# Tuning a minibinder against PTS sugar transporter subunit IIB

The target is PTS sugar transporter subunit IIB from *Priestia megaterium*.

Target sequence: MIRIGLFNGGSMSDLMLLEKMGKYARENGVEAEIRGYAISEIENEVENIDVALLAPQLKFEMSSAQPLCIAKGVSMEVISAIDYRKMDGKKVLDDAIKLANTPTD

Starting minibinder: SDELSEEEALLFQLLDEWGEAFLRLAGASPADKEEFKRLFIRAVEEGDEEAVERLLRLFREHADVSDEEIEELKERFKEFVRLWRKLFGD

Predicted starting complex, target first:
Amino acid sequence: MIRIGLFNGGSMSDLMLLEKMGKYARENGVEAEIRGYAISEIENEVENIDVALLAPQLKFEMSSAQPLCIAKGVSMEVISAIDYRKMDGKKVLDDAIKLANTPTD
Amino acid sequence: SDELSEEEALLFQLLDEWGEAFLRLAGASPADKEEFKRLFIRAVEEGDEEAVERLLRLFREHADVSDEEIEELKERFKEFVRLWRKLFGD
Repeated sequence: MIRIGLFNGGSMSDLMLLEKMGKYARENGVEAEIRGYAISEIENEVENIDVALLAPQLKFEMSSAQPLCIAKGVSMEVISAIDYRKMDGKKVLDDAIKLANTPTD
Repeated sequence: SDELSEEEALLFQLLDEWGEAFLRLAGASPADKEEFKRLFIRAVEEGDEEAVERLLRLFREHADVSDEEIEELKERFKEFVRLWRKLFGD
């Protein structure tokens, strides 16, 4: 079970992307737990996730957020603006799983 | 680089406006706000007309809107759902 946290600004766009990801996982038997969090929650939530995804409008938060994730061994990536605009829940989910499964050096 | 199409830009603008409208439901409880999110997903992702009617009832209960305003919102929301499903539907 891969635990994925999507950190967002609380927009309805973020809500809909989460739903697209969750729907794909349910319909295809993907073993993932997908939850949305406010970016302000990241310090407390890194212990509860394997992968942190930042919504593209939060890309400038990466410099402050990434050290928190590194300290806890959590992989982090900004969702591409293209995938976000297309509401490509499958692609975002697949990329997050790939990120979680990529061996570290 | 990829730029938003006019349809995509309009759709995201409307989505944000719906989110702002929802946040201003001053009388809505946290439970009503969570129900709104669930109904919004059902209406948009599944084209569920019952979910649309329930969303409008939540607006009526928590916003000071006339019957005429509710009917206009209903038609505008149906067009939004149609556009969303055209662009992002399965």

Every structure and outcome here reflects how a structure prediction model sees the interface, and none was measured in a lab.

## 1. What do F12S and L15Y do to the starting design?

Predicted binding is far weaker, and the variant has no reliable placement on the target. Both positions lie in the binder's first helix, where F12 rests against target S13, R85 and M87, and L15 against target M12 and S13. Serine gives up a broad nonpolar face, while tyrosine adds bulk and a hydroxyl, so either could spoil the fit. The starting design remains the reference, the best design so far and the basis for the next step.

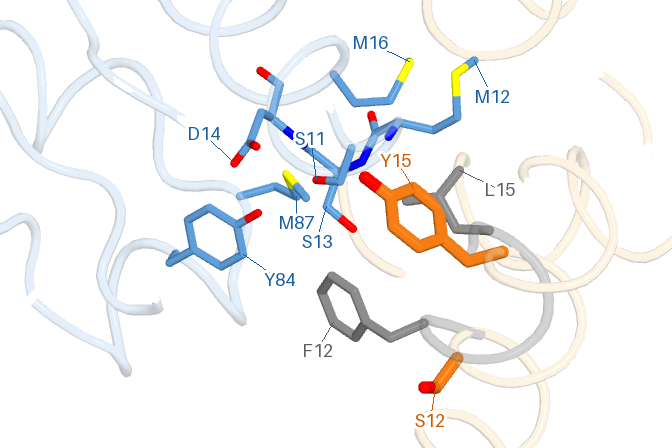
F12S and L15Y laid onto the earlier pose near target M12, S13 and M87, with old side chains gray, new ones orange and target residues blue. Here and below, any dashes link polar atoms that lie close in one sampled model; the text goes by what most predictions agree on, which may be fewer bonds.

## 2. How does the binder take L15I with G89S?

The pair is predicted to weaken binding sharply, leaving the pose uncertain. Isoleucine is as greasy as leucine but branches closer to the backbone, which may change how binder position 15 meets target M12 and S13. Binder G89, in the tail, only grazes target K20, though serine could restrict its backbone. Neither change is kept.

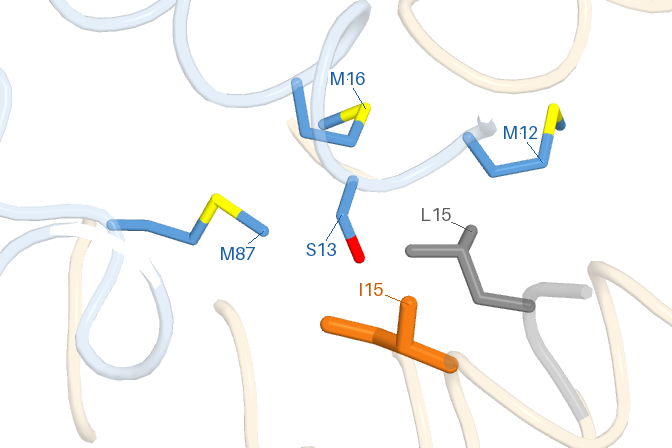
L15I beside target M12, S13, M16 and M87.

## 3. What about F36W and E45D?

Together they are predicted to diminish binding greatly, and no dependable pose emerges. In the reference's second helix, F36 skims target M12, while E45 lies against target M16 and forms a salt bridge with K20. Tryptophan needs more room, and aspartate holds the same charge closer to the helix. This step cannot separate the two effects.

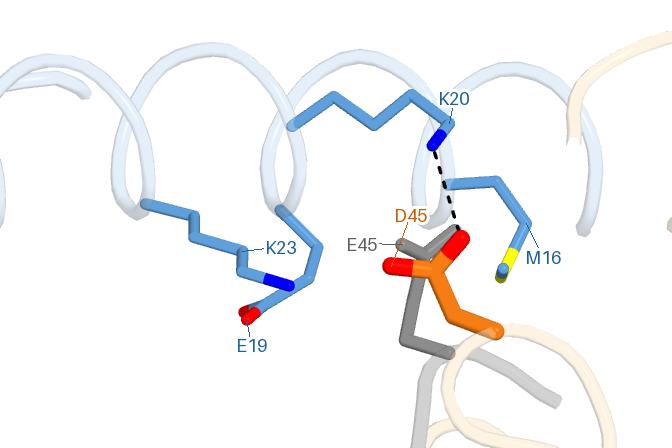
E45D near target M16, E19, K20 and K23.

## 4. Where do D2N and F88Y lead?

Predicted binding is stronger, and both changes enter the reference. Binder Y88, in the fourth helix, keeps the phenylalanine's contacts with target K86 and M87 and its backbone hydrogen bond to K20. It also gains a hydrogen bond to the backbone of target R85, the kind of link a tyrosine hydroxyl allows. In the opening loop, N2 settles against target I82, which the charged aspartate hardly reached. Either could contribute.

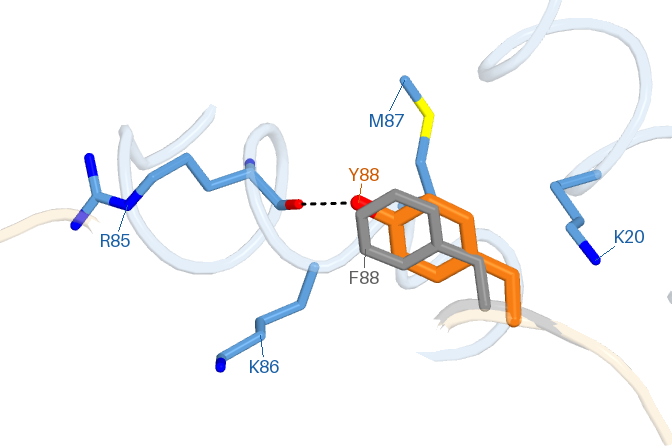
F88Y with target K20, R85, K86 and M87.

## 5. What happens with Q13E and W18M?

Predicted binding becomes much weaker. Neither first-helix position does much directly: binder residue 13 has no lasting target contact, and residue 18 just brushes target M12, before and after. Elsewhere, binder F12 leaves target S13 and Y84 for K86, and binder E45 moves off M16 toward the like-charged E19. The changes may act indirectly, by shifting how the helices sit.

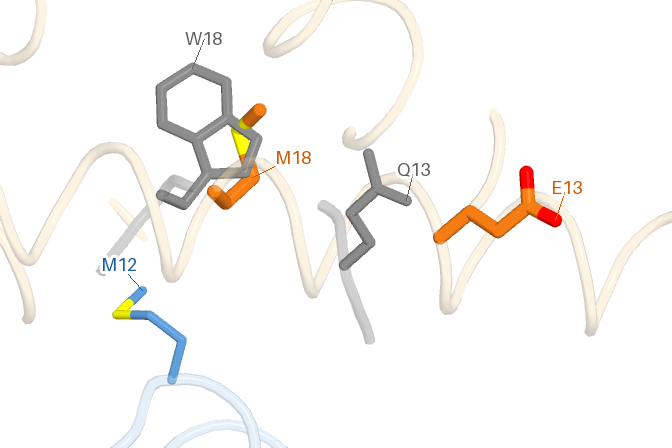
Q13E and W18M, with target M12.

## 6. How do I41A and E45D fare together?

They are predicted to weaken binding severely, and the binder cannot be placed with confidence. In the reference, second-helix I41 covers target L15 and E19, a surface alanine is probably too small to fill. Binder E45, which touches target M16 and pairs with K20, is shortened as in step 3. Aspartate has now appeared in two poor variants, but never alone.

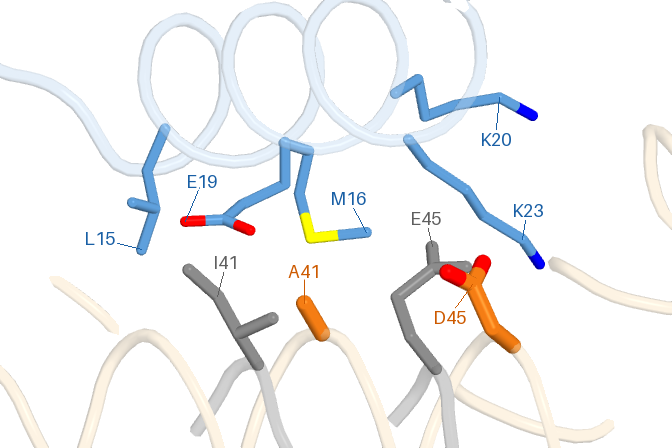
I41A and E45D facing target L15, M16, E19, K20 and K23.

## 7. What comes of N2F with W84I?

Predicted binding is far weaker, with no trustworthy pose. The reference's W84, in the fourth helix, spans target M16, K20 and M87. A flat indole suits those long, flexible side chains, and isoleucine offers much less surface. That is a plausible cause, although a bulky ring at binder position 2, next to target I82, could also interfere.

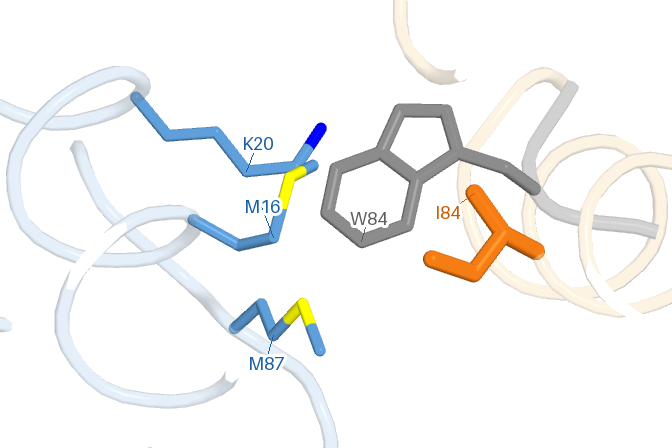
W84I beside target M16, K20 and M87.

## 8. What is the effect of N2D and K37R?

This combination is predicted to diminish binding steeply, and the pose becomes unreliable. N2D restores the starting residue beside target I82. In the binder's second helix, K37 lies against target L15, presumably through its nonpolar stem, and arginine's broad charged tip may fit less well. The starting design docked with D2, which casts some suspicion on K37R without isolating it.

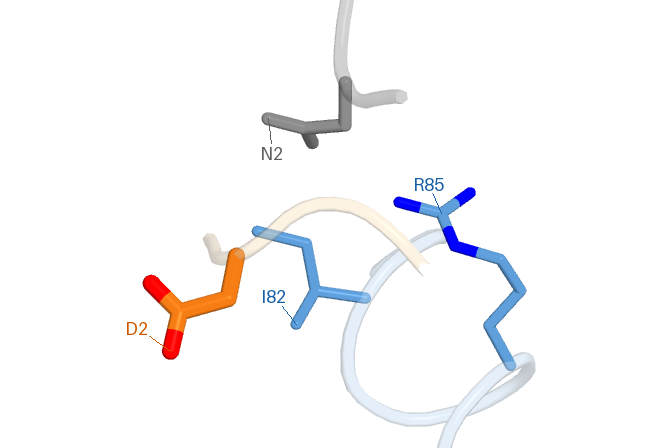
N2D laid onto the earlier pose near target I82 and R85.

## 9. How does the design respond to G19W and F40A?

Predicted binding is drastically weaker, and no convincing pose remains. Binder G19, in the first helix, sits just within reach of target M12, where tryptophan may simply not fit. Meanwhile, alanine removes the second-helix ring that lies against target M12 and M16. Crowding, a cavity or both could explain the result.

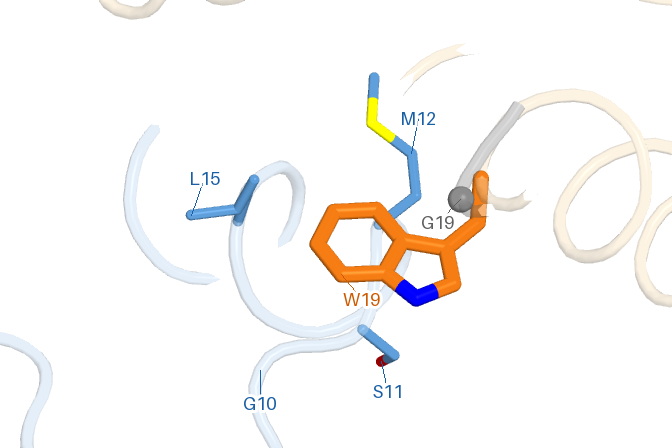
G19W near target G10, S11, M12 and L15.

## 10. And E3P with F40H?

These are predicted to weaken binding heavily, again without a credible placement. Binder E3 has no persistent target contact in the reference, though proline would constrain its loop. Histidine keeps a ring at binder position 40 but is smaller and more polar. Along with step 9, this suggests that target M12 and M16 prefer a large hydrophobic partner, though neither step changes F40 alone.

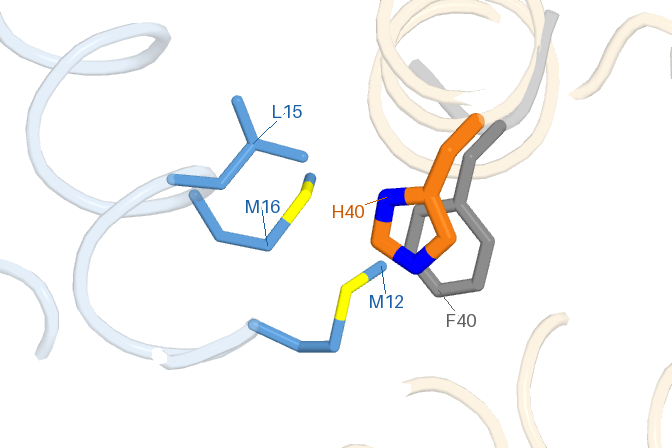
F40H laid onto the earlier pose by target M12, L15 and M16.

## 11. What follows from L4V and A9E?

The pair is predicted to boost binding and is carried forward. In the first helix, binder A9 had no stable target contact, whereas E9 forms a salt bridge with target R85. In the loop, V4 touches target I82, R85 and K86, where leucine met only R85.

The wider interface adjusts too. Binder E3 gains a backbone hydrogen bond to target K86, and binder L15 reaches M16 and M87. Binder F12 loses target M87, and binder E45 loses M16 and its bridge to K20. A better grip around target R85 and K86 plausibly outweighs those losses.

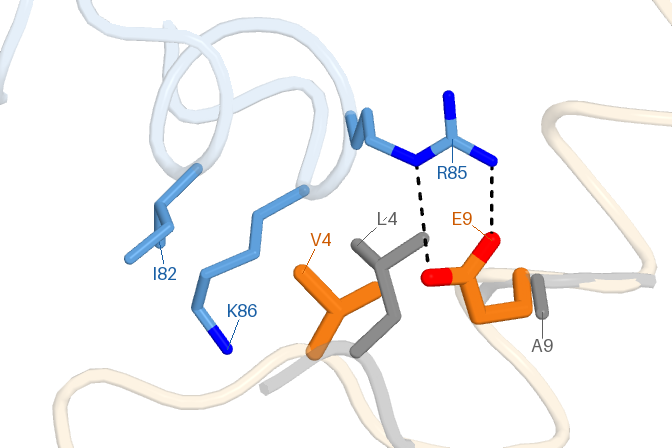
L4V and A9E with target I82, R85 and K86, the old binder laid onto the new pose.

## 12. How do L11I and E45S turn out?

Predicted binding is stronger, so this variant becomes the reference. Binder E45 had come to form a salt bridge with target K23 while pressing against the negatively charged E19. Serine gives up the bridge but stays beside E19 and hydrogen-bonds to it. Removing a like charge may help, something aspartate would not do. L11I, in the first helix, only loses a faint contact with target M87, but its share is unknown.

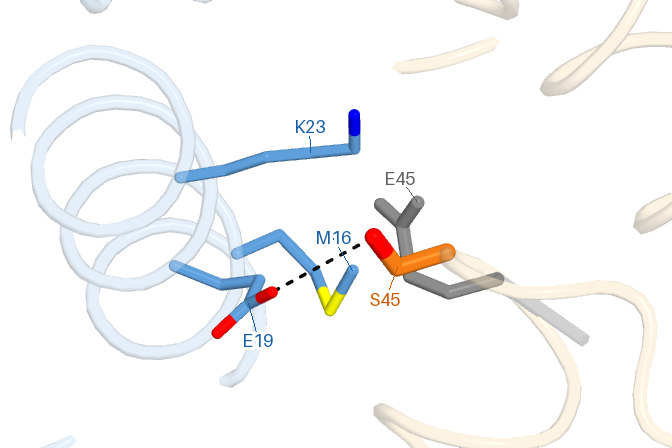
E45S among target M16, E19 and K23.

## 13. What do E8H and G27K bring?

They are predicted to diminish binding and are dropped. First-helix H8 still touches target K86, but the glutamate's salt bridge is gone, a likely cost beside a lysine. Binder position 27, in a loop, stays clear of the target. Binder V4 also loses target K86, and binder L15 loses M16 and M87. New contacts, from binder S1 to K86 and from F12 and W84 to M87, apparently do not compensate.

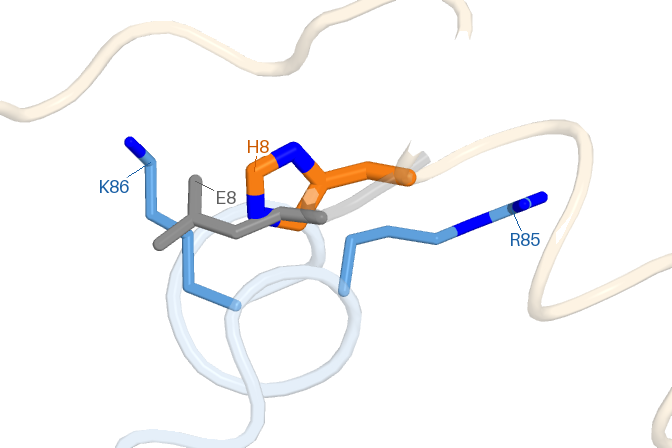
E8H next to target R85 and K86.

## 14. What about L15F together with I41L?

Predicted binding is much weaker, although both positions stay hydrophobic. Binder F15 keeps target M12, S13 and M16 but loses M87. Binder L41 keeps target L15 and trades E19 for M12 and M16. Despite some gains, including a hydrogen bond from binder D16 to target S13, binder E8, F40 and W84 lose their packing against K86, M16 and K20, respectively. The new shapes may displace well-fitted neighbors.

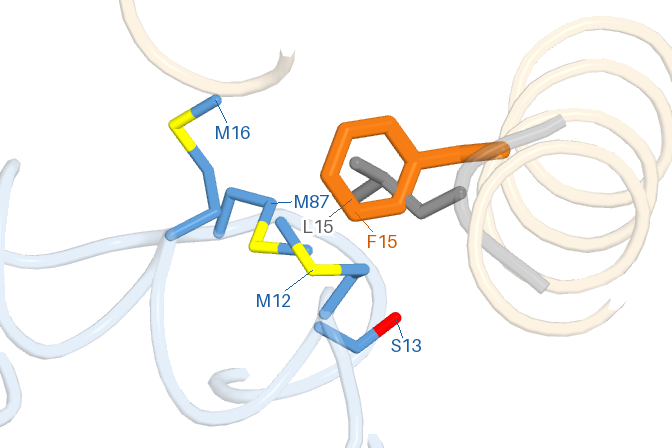
L15F against target M12, S13, M16 and M87.

## 15. What do L10I and A21V do?

They are predicted to strengthen binding, and both join the reference. Neither first-helix position contacts the target consistently, before or after, so the contacts don't explain the gain. A subtle adjustment within the binder's own fold is one possibility.

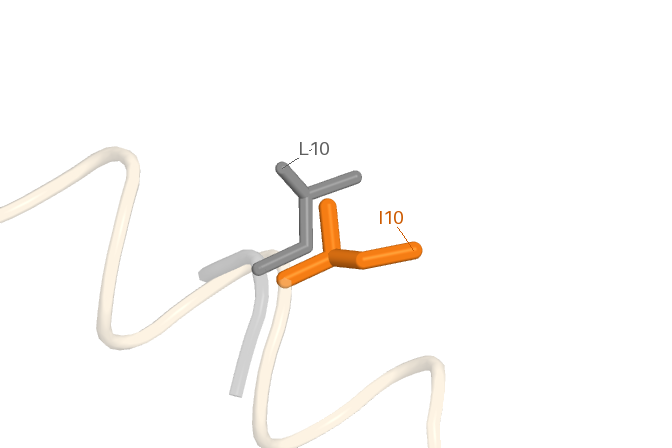
L10I, with no target residue close enough to be drawn.

## 16. How does W18F with I41V compare?

Predicted binding is weaker, and the reference stands. Binder F18 brushes target M12 as tryptophan did, V41 still meets target L15 and E19, and binder W84 even gains target M87. These contacts offer no clear explanation. Both replacements are smaller, so looser packing is a reasonable guess.

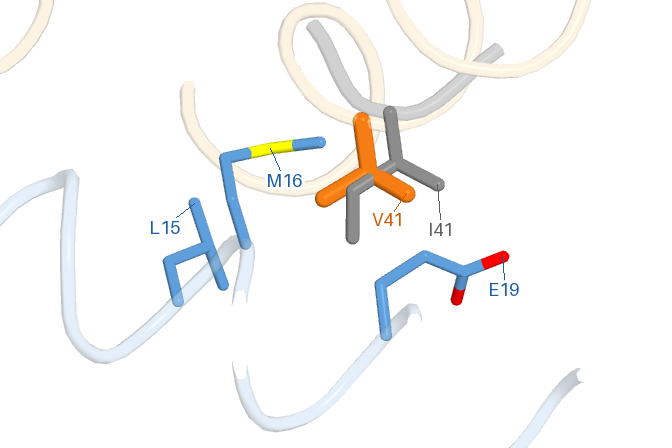
I41V beside target L15, M16 and E19.

## 17. What results from Y88E and D90N?

These changes are predicted to weaken binding and are not kept. In the reference, binder Y88 lies against target K20 and M87 and now hydrogen-bonds to the backbone of K86. Glutamate exchanges all that for a salt bridge with K20. In the tail, N90 escapes the aspartate's like-charge encounter with target E27 but also loses its bridge to K23. The new ion pair seems insufficient to cover the combined losses.

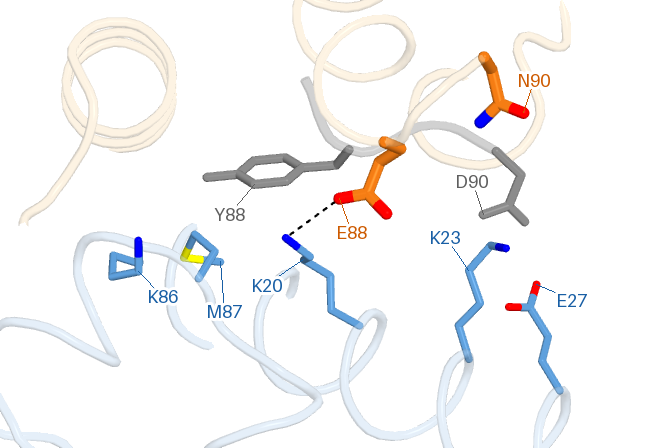
Y88E and D90N near target K20, K23, E27, K86 and M87.

## 18. What happens with E9R and F22K?

Predicted binding is weaker, leaving the reference unchanged. Reversing the charge at binder position 9 removes the salt bridge with target R85. Further along the first helix, K22 keeps the phenylalanine's contact with target M12 and adds a hydrogen bond to the backbone of G10. Binder F12 and W84 gain target M87, and Y88 a backbone hydrogen bond to K20. However, binder V4 loses target I82 and K86, and E3 loses its hydrogen bond to K86, suggesting that the binder's N-terminal end loosens its hold.

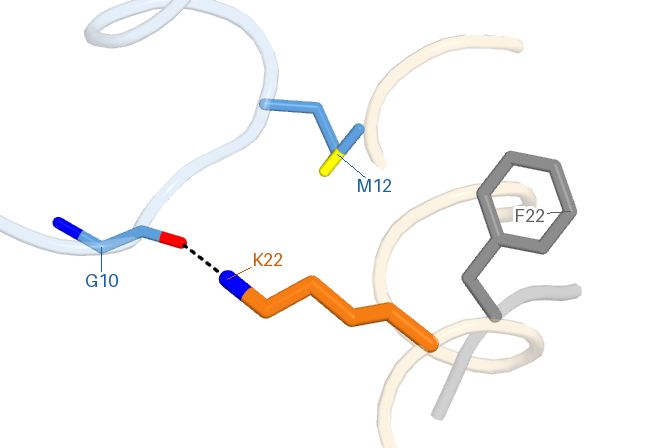
F22K with target G10 and M12.

## What does this target want from a binder?

The best design overall is the one from step 15, carrying D2N, L4V, A9E, L10I, L11I, A21V, E45S and F88Y. Its modelled interface is confident, and its predicted binding is far stronger than at the start.

Final sequence: SNEVSEEEEIIFQLLDEWGEVFLRLAGASPADKEEFKRLFIRAVSEGDEEAVERLLRLFREHADVSDEEIEELKERFKEFVRLWRKLYGD

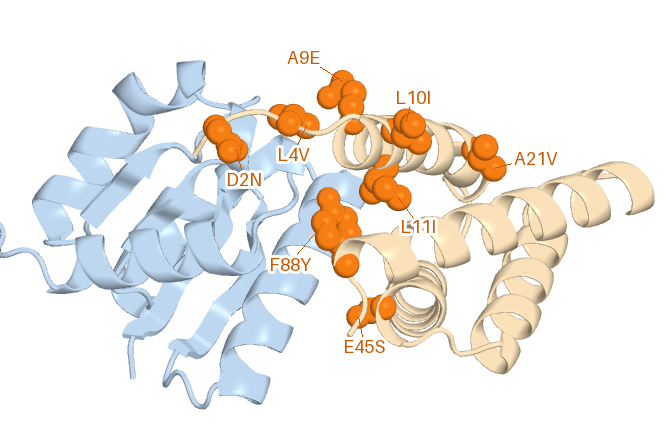
The final complex, with the target pale blue, the binder pale orange and side chains that differ from the start as orange spheres.

Changes always came in pairs, so preferences at single positions are inferences. The predictions favor closely fitted hydrophobic side chains around target M12, L15, M16 and M87. Binder L15, F40, I41 and V44 provide these, along with F22 and the stem of K37. Large aromatics flank them: binder F12 against target S13, Y84 and R85, W84 against M16 and K20, and Y88 against K20 and M87, with a hydrogen bond to the K86 backbone.

Around that patch, the predictions favor acidic binder residues at positions 8 and 9, facing target K86 and R85, and a compact valine at position 4. Beside target E19, they favor a small, neutral hydrogen-bonding residue such as binder S45. Binder D90 pairs with target K23, though it also sits near E27.

The things to avoid, on these predictions, are shrinking the binder's aromatics at 12, 18, 40 and 84, removing the negative charges at 8 and 9, and adding bulk at 19. Even conservative swaps deserve caution at binder positions 15 and 41, where every variant tried has weaker predicted binding.